# Nanobody design against a Bradyrhizobium DUF6894 protein

The target was a DUF6894 domain-containing protein from Bradyrhizobium.

Target sequence: MPKYFFDHHSNTSIEIDDDGIDLPDVDAARRLALEALGQSVLDGAPRSLMGRLAIEVRDPHGPILRASATVVLEEL

Starting nanobody, numbered sequentially along the chain: QVQLVETGGGLVQPGGSLRLSCTASGFAFSRRRMTWYRQAPGKQRELVAVIDTDGDVRSYTDSVRGRFTISRDNTKNMVYLQMNSLKPEDTAVYYCNVLFRNSWGQGTQVTVSS

Predicted complex (target, then binder):
């Protein structure tokens, strides 16, 4: 199975994935990138983490896709 | 609240075997990919294994491939790690987690020493 790497980006840091995950194809990696993005939002909630979050997926040849979101909290 | 409790660690000689268990609660376990990570003293926590929701797709770090087996029982909300042919470099605290989640329990200590 091909190996894909999921780098986690925020406004303040980049966490490089040195481990990687074996997945059957790029469609699986695309779905997992969206899952990883959602988990980043969940992990940030207790700290009120705001702004841009992104997951950059790499294969052995380099970056292949990026999933991103912007978290905004407005007081009304 | 997510709760993950790791058990089954211990002291074992090189070439030995251990089976780690992880009891999960507080989330939809059968809908989440699960992992084992490990952290040796003075080192970064590293991914060991990943298992998909129904157990059909599994991923391993190269250093454990062929020696370790991740499995799950969705009826019991359990994740397992069967560790065979253990080596001193497998000595670490082992953690189970939901894939990509960045909050950790106490883990279970595995020590491989003669």
């Amino acid at each position: 199975m091909p190996k894909y790497f999921f780098d986690h980006h925020s406004n303040t840091s980049i966490e490089i994935d040195d481990d990687g995950i074996d997945l059957p194809d790029v469609d699986a990696a695309r779905r997992l990138a969206l899952e990883a993005l959602g988990q980043s939002v969940l992990d940030g909630a207790p700290r009120s983490l705001m702004g841009r979050l992104a997951i950059e997926v790499r294969d052995p040849h380099g970056p292949i896709l990026r999933a991103s979101a912007t978290v905004v909290l407005e007081e009304l | 609240q997510v709760q993950l409790v790791e058990t089954g660690g211990g002291l074992v000689q090189p070439g030995g075997s251990l089976r780690l268990s992880c009891t999960a609660s507080g989330f939809a376990f059968s809908r989440r990919r699960m992992t084992w990570y490990r952290q040796a003293p003075g080192k970064q926590r590293e991914l060991v294994a990943v298992i998909d929701t129904d157990g059909d797709v599994r991923s391993y770090t190269d250093s454990v491939r062929g020696r370790f087996t991740i499995s799950r029982d969705n009826t019991k909300n359990m994740v397992y790690l069967q560790m065979n042919s253990l080596k001193p470099e497998d000595t670490a605290v082992y953690y189970c987690n939901v894939l990509f989640r960045n909050s950790w329990g106490q883990g279970t200590q595995v020590t491989v020493s003669s």

All structures and outcomes described here were computed, and none was measured experimentally.

## Trial 1: F100Y

The CDR3 substitution F100Y was strongly disfavored by the calculation relative to the starting design, which remained the template (the best design so far). Nanobody Phe100 had nestled among target Phe6, His8, Ile21, Leu32, Ala36 and Gln39, whereas the tyrosine variant could not be placed reliably. This largely nonpolar site may have had no room or partner for an added hydroxyl.

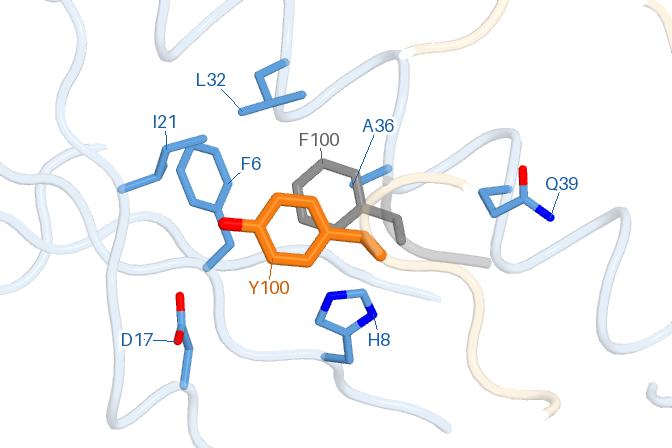
F100Y near target Phe6, His8, Ile21, Leu32, Ala36 and Gln39, with the old side chain gray, the new one orange and target residues blue. Dashes in these pictures mark polar contacts in a single prediction; the text goes by what most predictions agree on, which may be fewer bonds.

## Trial 2: V57I

V57I, in CDR2, left predicted affinity about the same and was not kept. Valine had only grazed target Met1, Asp22 and Pro24, while the larger isoleucine rested against Met1 and Pro24. Closer contact with these loop residues apparently added little.

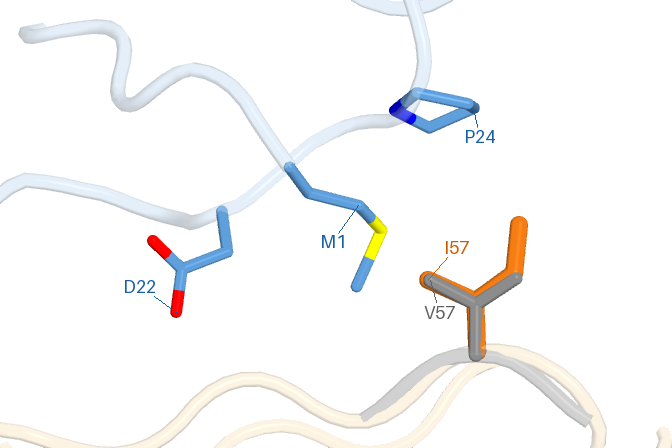
V57I beside target Met1, Asp22 and Pro24.

## Trial 3: R101E

Reversing a CDR3 charge with R101E was expected to reduce affinity sharply, so the template stood. Nanobody Arg101 had lain against target Gln39, and with glutamate no dependable binding mode emerged. Lost side-chain reach or an acid placed near target Asp43 could have contributed.

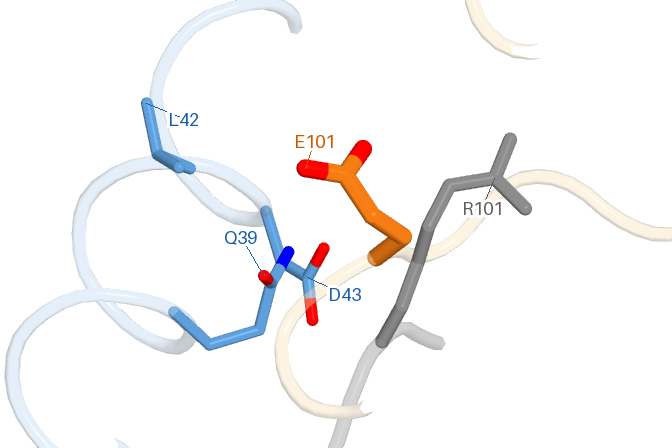
R101E, overlaid on the template's pose, with target Gln39, Leu42 and Asp43.

## Trial 4: R58Q

The calculation was essentially indifferent to R58Q in CDR2, and arginine was retained. Both side chains merely brushed target Met1, suggesting that the positive charge here mattered little.

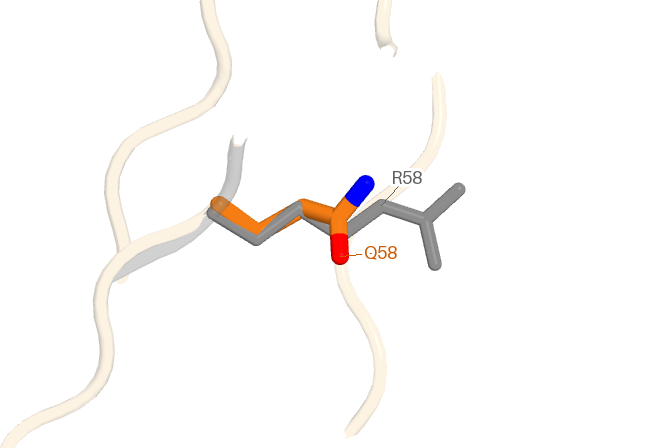
R58Q, with no target residue close enough to be drawn.

## Trial 5: R33F

R33F, in CDR1, gave a better predicted binder and became the new template. Nanobody Arg33 had contacted Leu32 and formed a salt bridge with Glu35, both in a target helix. Phenylalanine kept only the Leu32 contact, but nanobody Arg32 picked up a salt bridge to Glu35.

Elsewhere, nanobody Val50 and Val57 settled against target Ile21 and Pro24, respectively, while nanobody Leu47 lost its backbone hydrogen bond to target Asp19. The benefit may have come from this wider adjustment rather than from the ring itself.

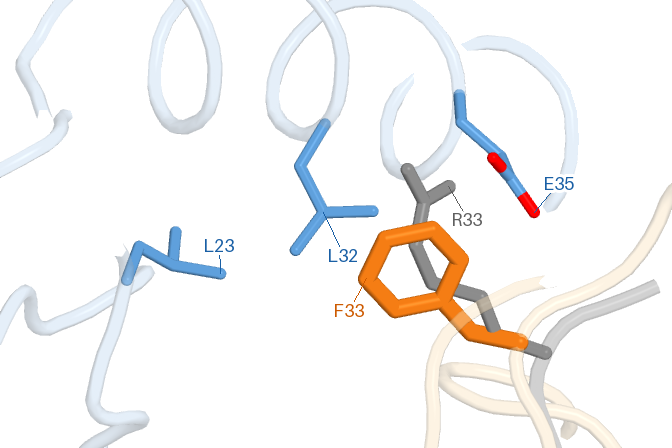
R33F with target Leu23, Leu32 and Glu35.

## Trial 6: R101G

With R101G, the template became a far poorer predicted binder, and the substitution was dropped. Glycine removed the side chain that had leaned on target Gln39, and the complex could no longer be modelled with confidence. Since glycine adds no negative charge, repulsion alone could not account for this position's sensitivity.

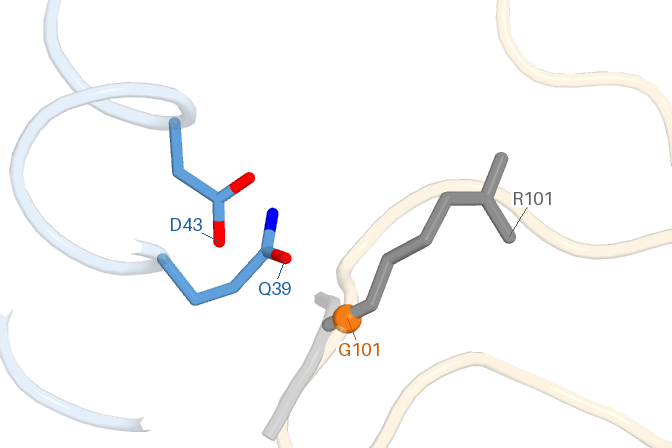
R101G with target Gln39 and Asp43.

## Trial 7: F33W

Enlarging the CDR1 ring with F33W was expected to reduce affinity, so phenylalanine stayed. Tryptophan reached target Leu23 as well as Leu32. However, nanobody Val57 lost contact with target Met1, and nanobody Ser59 lost both its packing on target Ile21 and a hydrogen bond to target Asp22. The bulkier ring may have eased CDR2 away from the target.

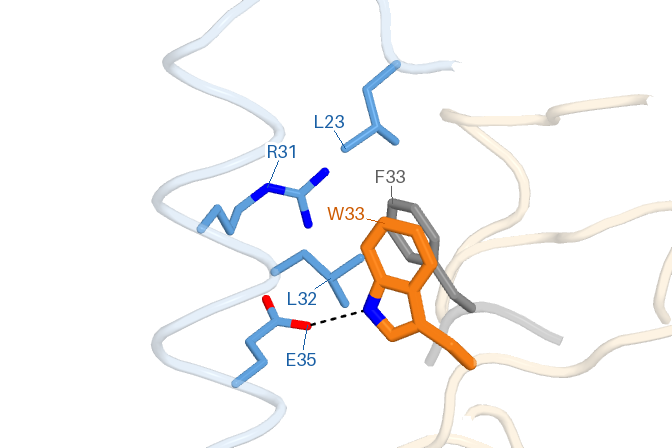
F33W among target Leu23, Arg31, Leu32 and Glu35.

## Trial 8: L99G

L99G, in CDR3, was heavily disfavored by the calculation and was discarded. Nanobody Leu99 had bridged target Ile21 and Leu32, and the glycine variant had no reliable placement. Removing the side chain probably uncovered this hydrophobic patch and may also have loosened the loop.

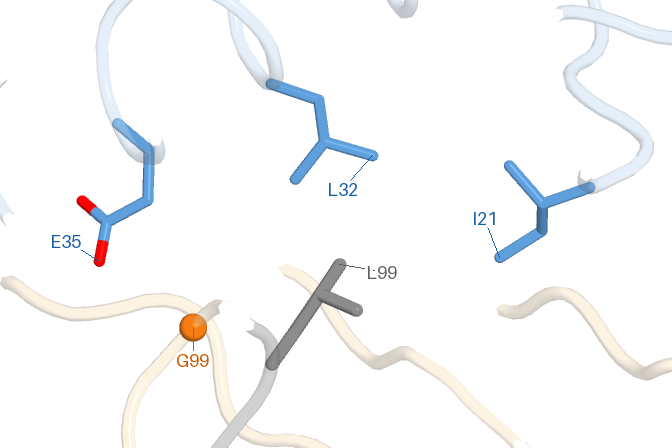
L99G with target Ile21, Leu32 and Glu35.

## Trial 9: R101L

The R101L variant was expected to be a much weaker binder, leaving the template unchanged. Where arginine had packed against target Gln39, leucine made only glancing contact with Gln39 and Asp43. Its nanobody neighbors suffered too: Phe100 came off Gln39, and Asn102 lost its backbone hydrogen bond to Asp43. Arginine thus seemed to help seat this stretch of CDR3 against the target's helical surface.

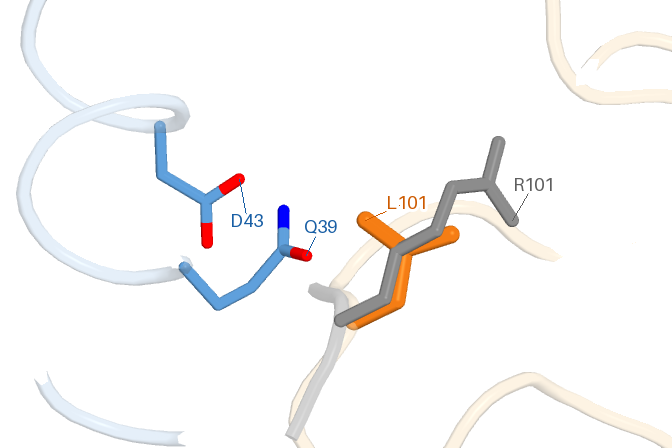
R101L with target Gln39 and Asp43.

## Trial 10: F100E

A far poorer predicted binder resulted from F100E, which was not adopted. Phenylalanine's contacts across the site around target Phe6, Ile21 and Leu32 gave way to an uncertain docking. Glutamate lacks the ring's flat surface, and burying its charge there would probably have been costly.

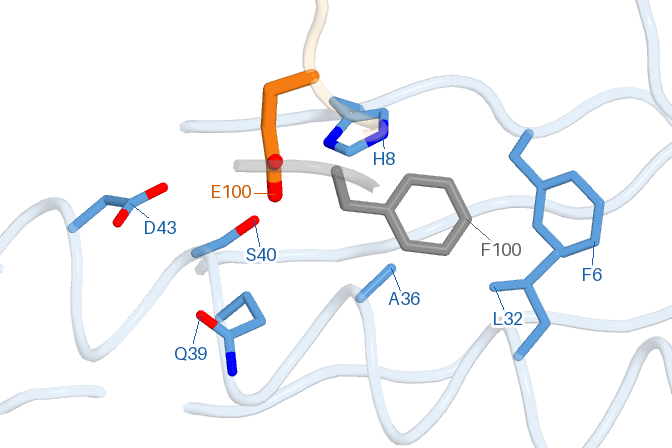
F100E with target Phe6, His8, Leu32, Ala36, Gln39 and Asp43.

## Trial 11: F33E

F33E was expected to enhance affinity, and this variant took over as the template. Like phenylalanine, the CDR1 glutamate contacted target Leu32, but it also brought a negative charge close to target Glu35. That would ordinarily be unfavorable, so the contacts did not explain the gain. All four side chains tested here touched Leu32, and the one that paired with Glu35, arginine, was not the preferred one.

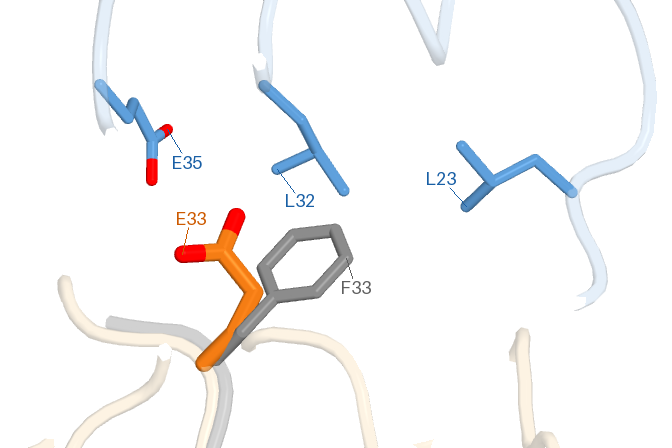
F33E with target Leu23, Leu32 and Glu35.

## Trial 12: L99R

Introducing L99R was expected to reduce affinity greatly, and leucine was kept. Leucine had covered target Ile21 and Leu32, whereas arginine yielded no trustworthy model of the complex. Together with the glycine result, this suggested a need for nonpolar bulk, which a long charged side chain supplied poorly.

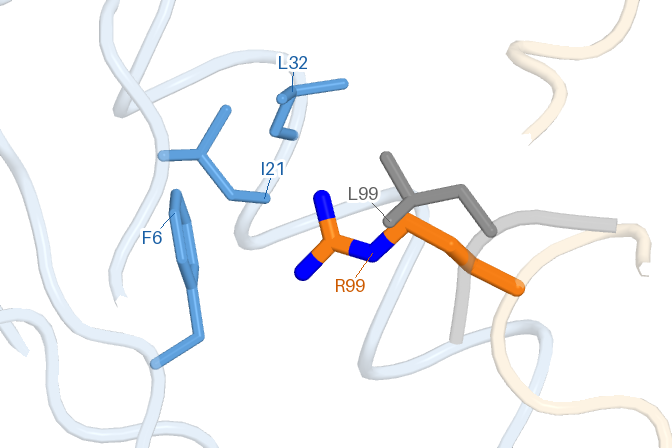
L99R, overlaid on the template's pose, with target Phe6, Ile21 and Leu32.

## Trial 13: F100H

The calculation strongly disfavored F100H, so the template was retained. Histidine preserved an aromatic ring where phenylalanine had met target Phe6, Leu32 and their neighbors, yet the binding mode became uncertain. All three replacements here were more polar than phenylalanine, pointing to a preference for a purely hydrocarbon ring.

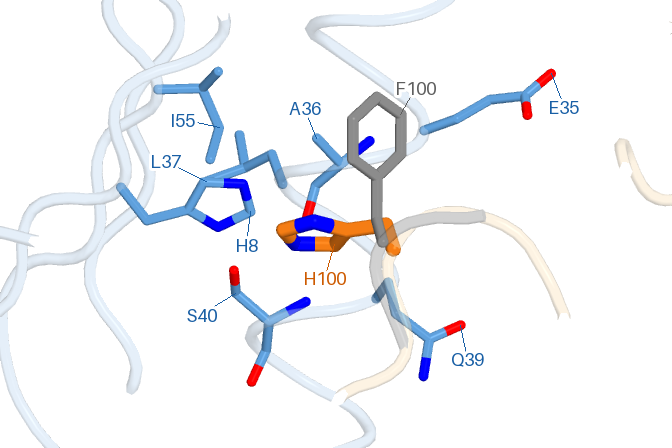
F100H, overlaid on the template's pose, with target His8, Glu35, Ala36, Leu37, Gln39 and Ile55.

## Trial 14: R101P

R101P produced a much poorer predicted binder and was set aside. The arginine had rested on target Gln39, but the proline variant could not be positioned convincingly. Besides lacking arginine's length and charge, proline constrains the backbone, which may have disturbed the hydrogen bond from nanobody Asn102 to target Asp43.

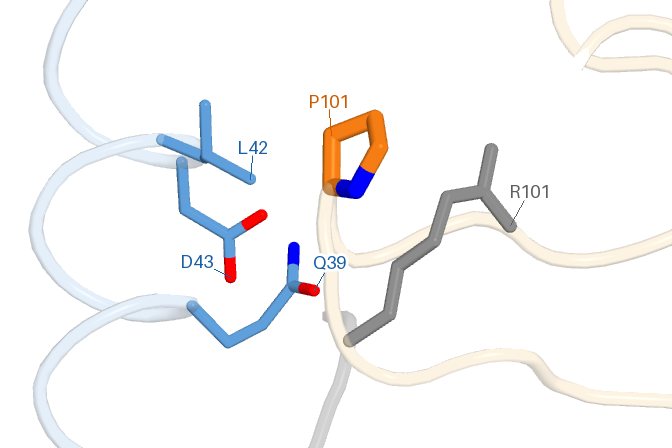
R101P, overlaid on the template's pose, with target Gln39, Leu42 and Asp43.

## Trial 15: R101Q

The milder substitution R101Q was also expected to give a far weaker binder, and arginine remained. Glutamine is polar and fairly long, yet no credible complex replaced the one in which arginine met target Gln39. Every replacement here was shorter and lacked a positive charge, so either property might have mattered, although Arg101 showed no salt bridge.

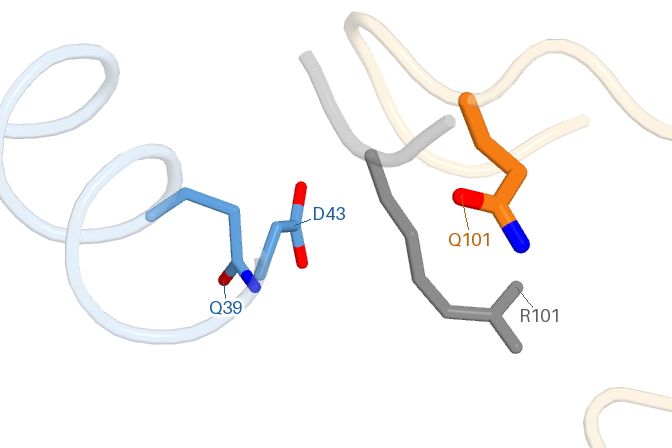
R101Q with target Gln39 and Asp43.

## Trial 16: R32Y

In CDR1, R32Y was expected to reduce affinity severely and was not carried forward. Nanobody Arg32 had hydrogen-bonded to target Gln39, and with tyrosine the nanobody's placement became unreliable. A rigid ring may have been unable to reproduce that bond, though one substitution could not separate shape from charge.

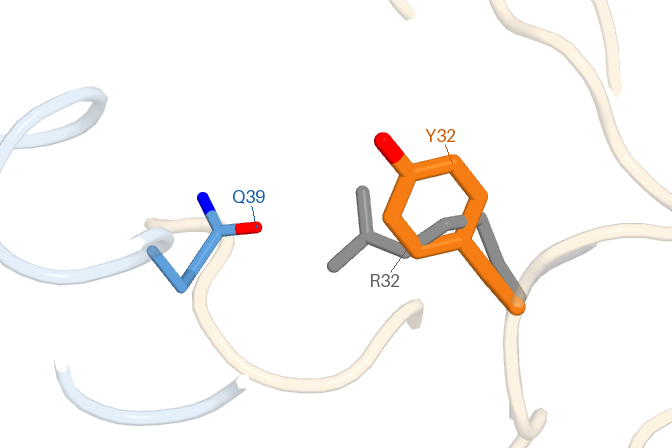
R32Y, overlaid on the template's pose, with target Gln39.

## Final design

The best design came from trial 11 and differed from the start only by R33E, reached through phenylalanine. It was a far better predicted binder than the starting nanobody, with moderate confidence in its modelled interface.

Final sequence: QVQLVETGGGLVQPGGSLRLSCTASGFAFSRREMTWYRQAPGKQRELVAVIDTDGDVRSYTDSVRGRFTISRDNTKNMVYLQMNSLKPEDTAVYYCNVLFRNSWGQGTQVTVSS

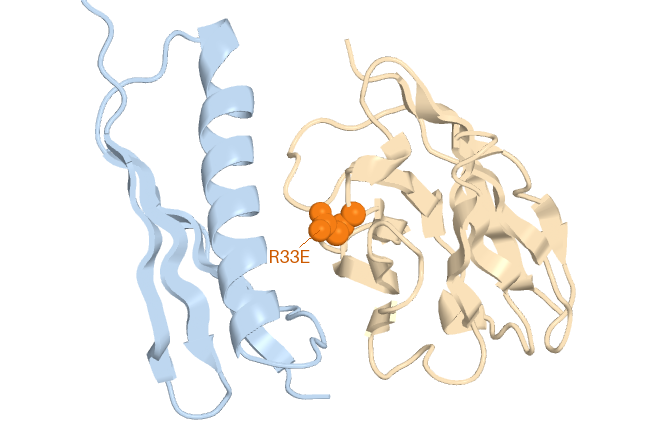
The final complex, with the target pale blue, the nanobody pale orange and the changed side chain as orange spheres.

## What the predictions favored

The predictions favored a nonpolar CDR3 core: nanobody Leu99 across target Ile21 and Leu32, and Phe100 in the adjoining site lined by target Phe6, His8 and Ala36. Beside it, they favored arginines at nanobody positions 32 and 101, both engaging target Gln39. At position 33, next to target Leu32, glutamate was preferred for reasons that stayed unclear.

Nanobody Ser59 and Arg65 made polar contacts with target Asp22, and the Asn102 backbone bonded to target Asp43, but these positions were never varied. Positions 57 and 58 each tolerated a modest change without predicted benefit.

The calculations argued against polar side chains at 100, glycine or arginine at 99, replacing Arg32 or Arg101, and the bulk of tryptophan at 33.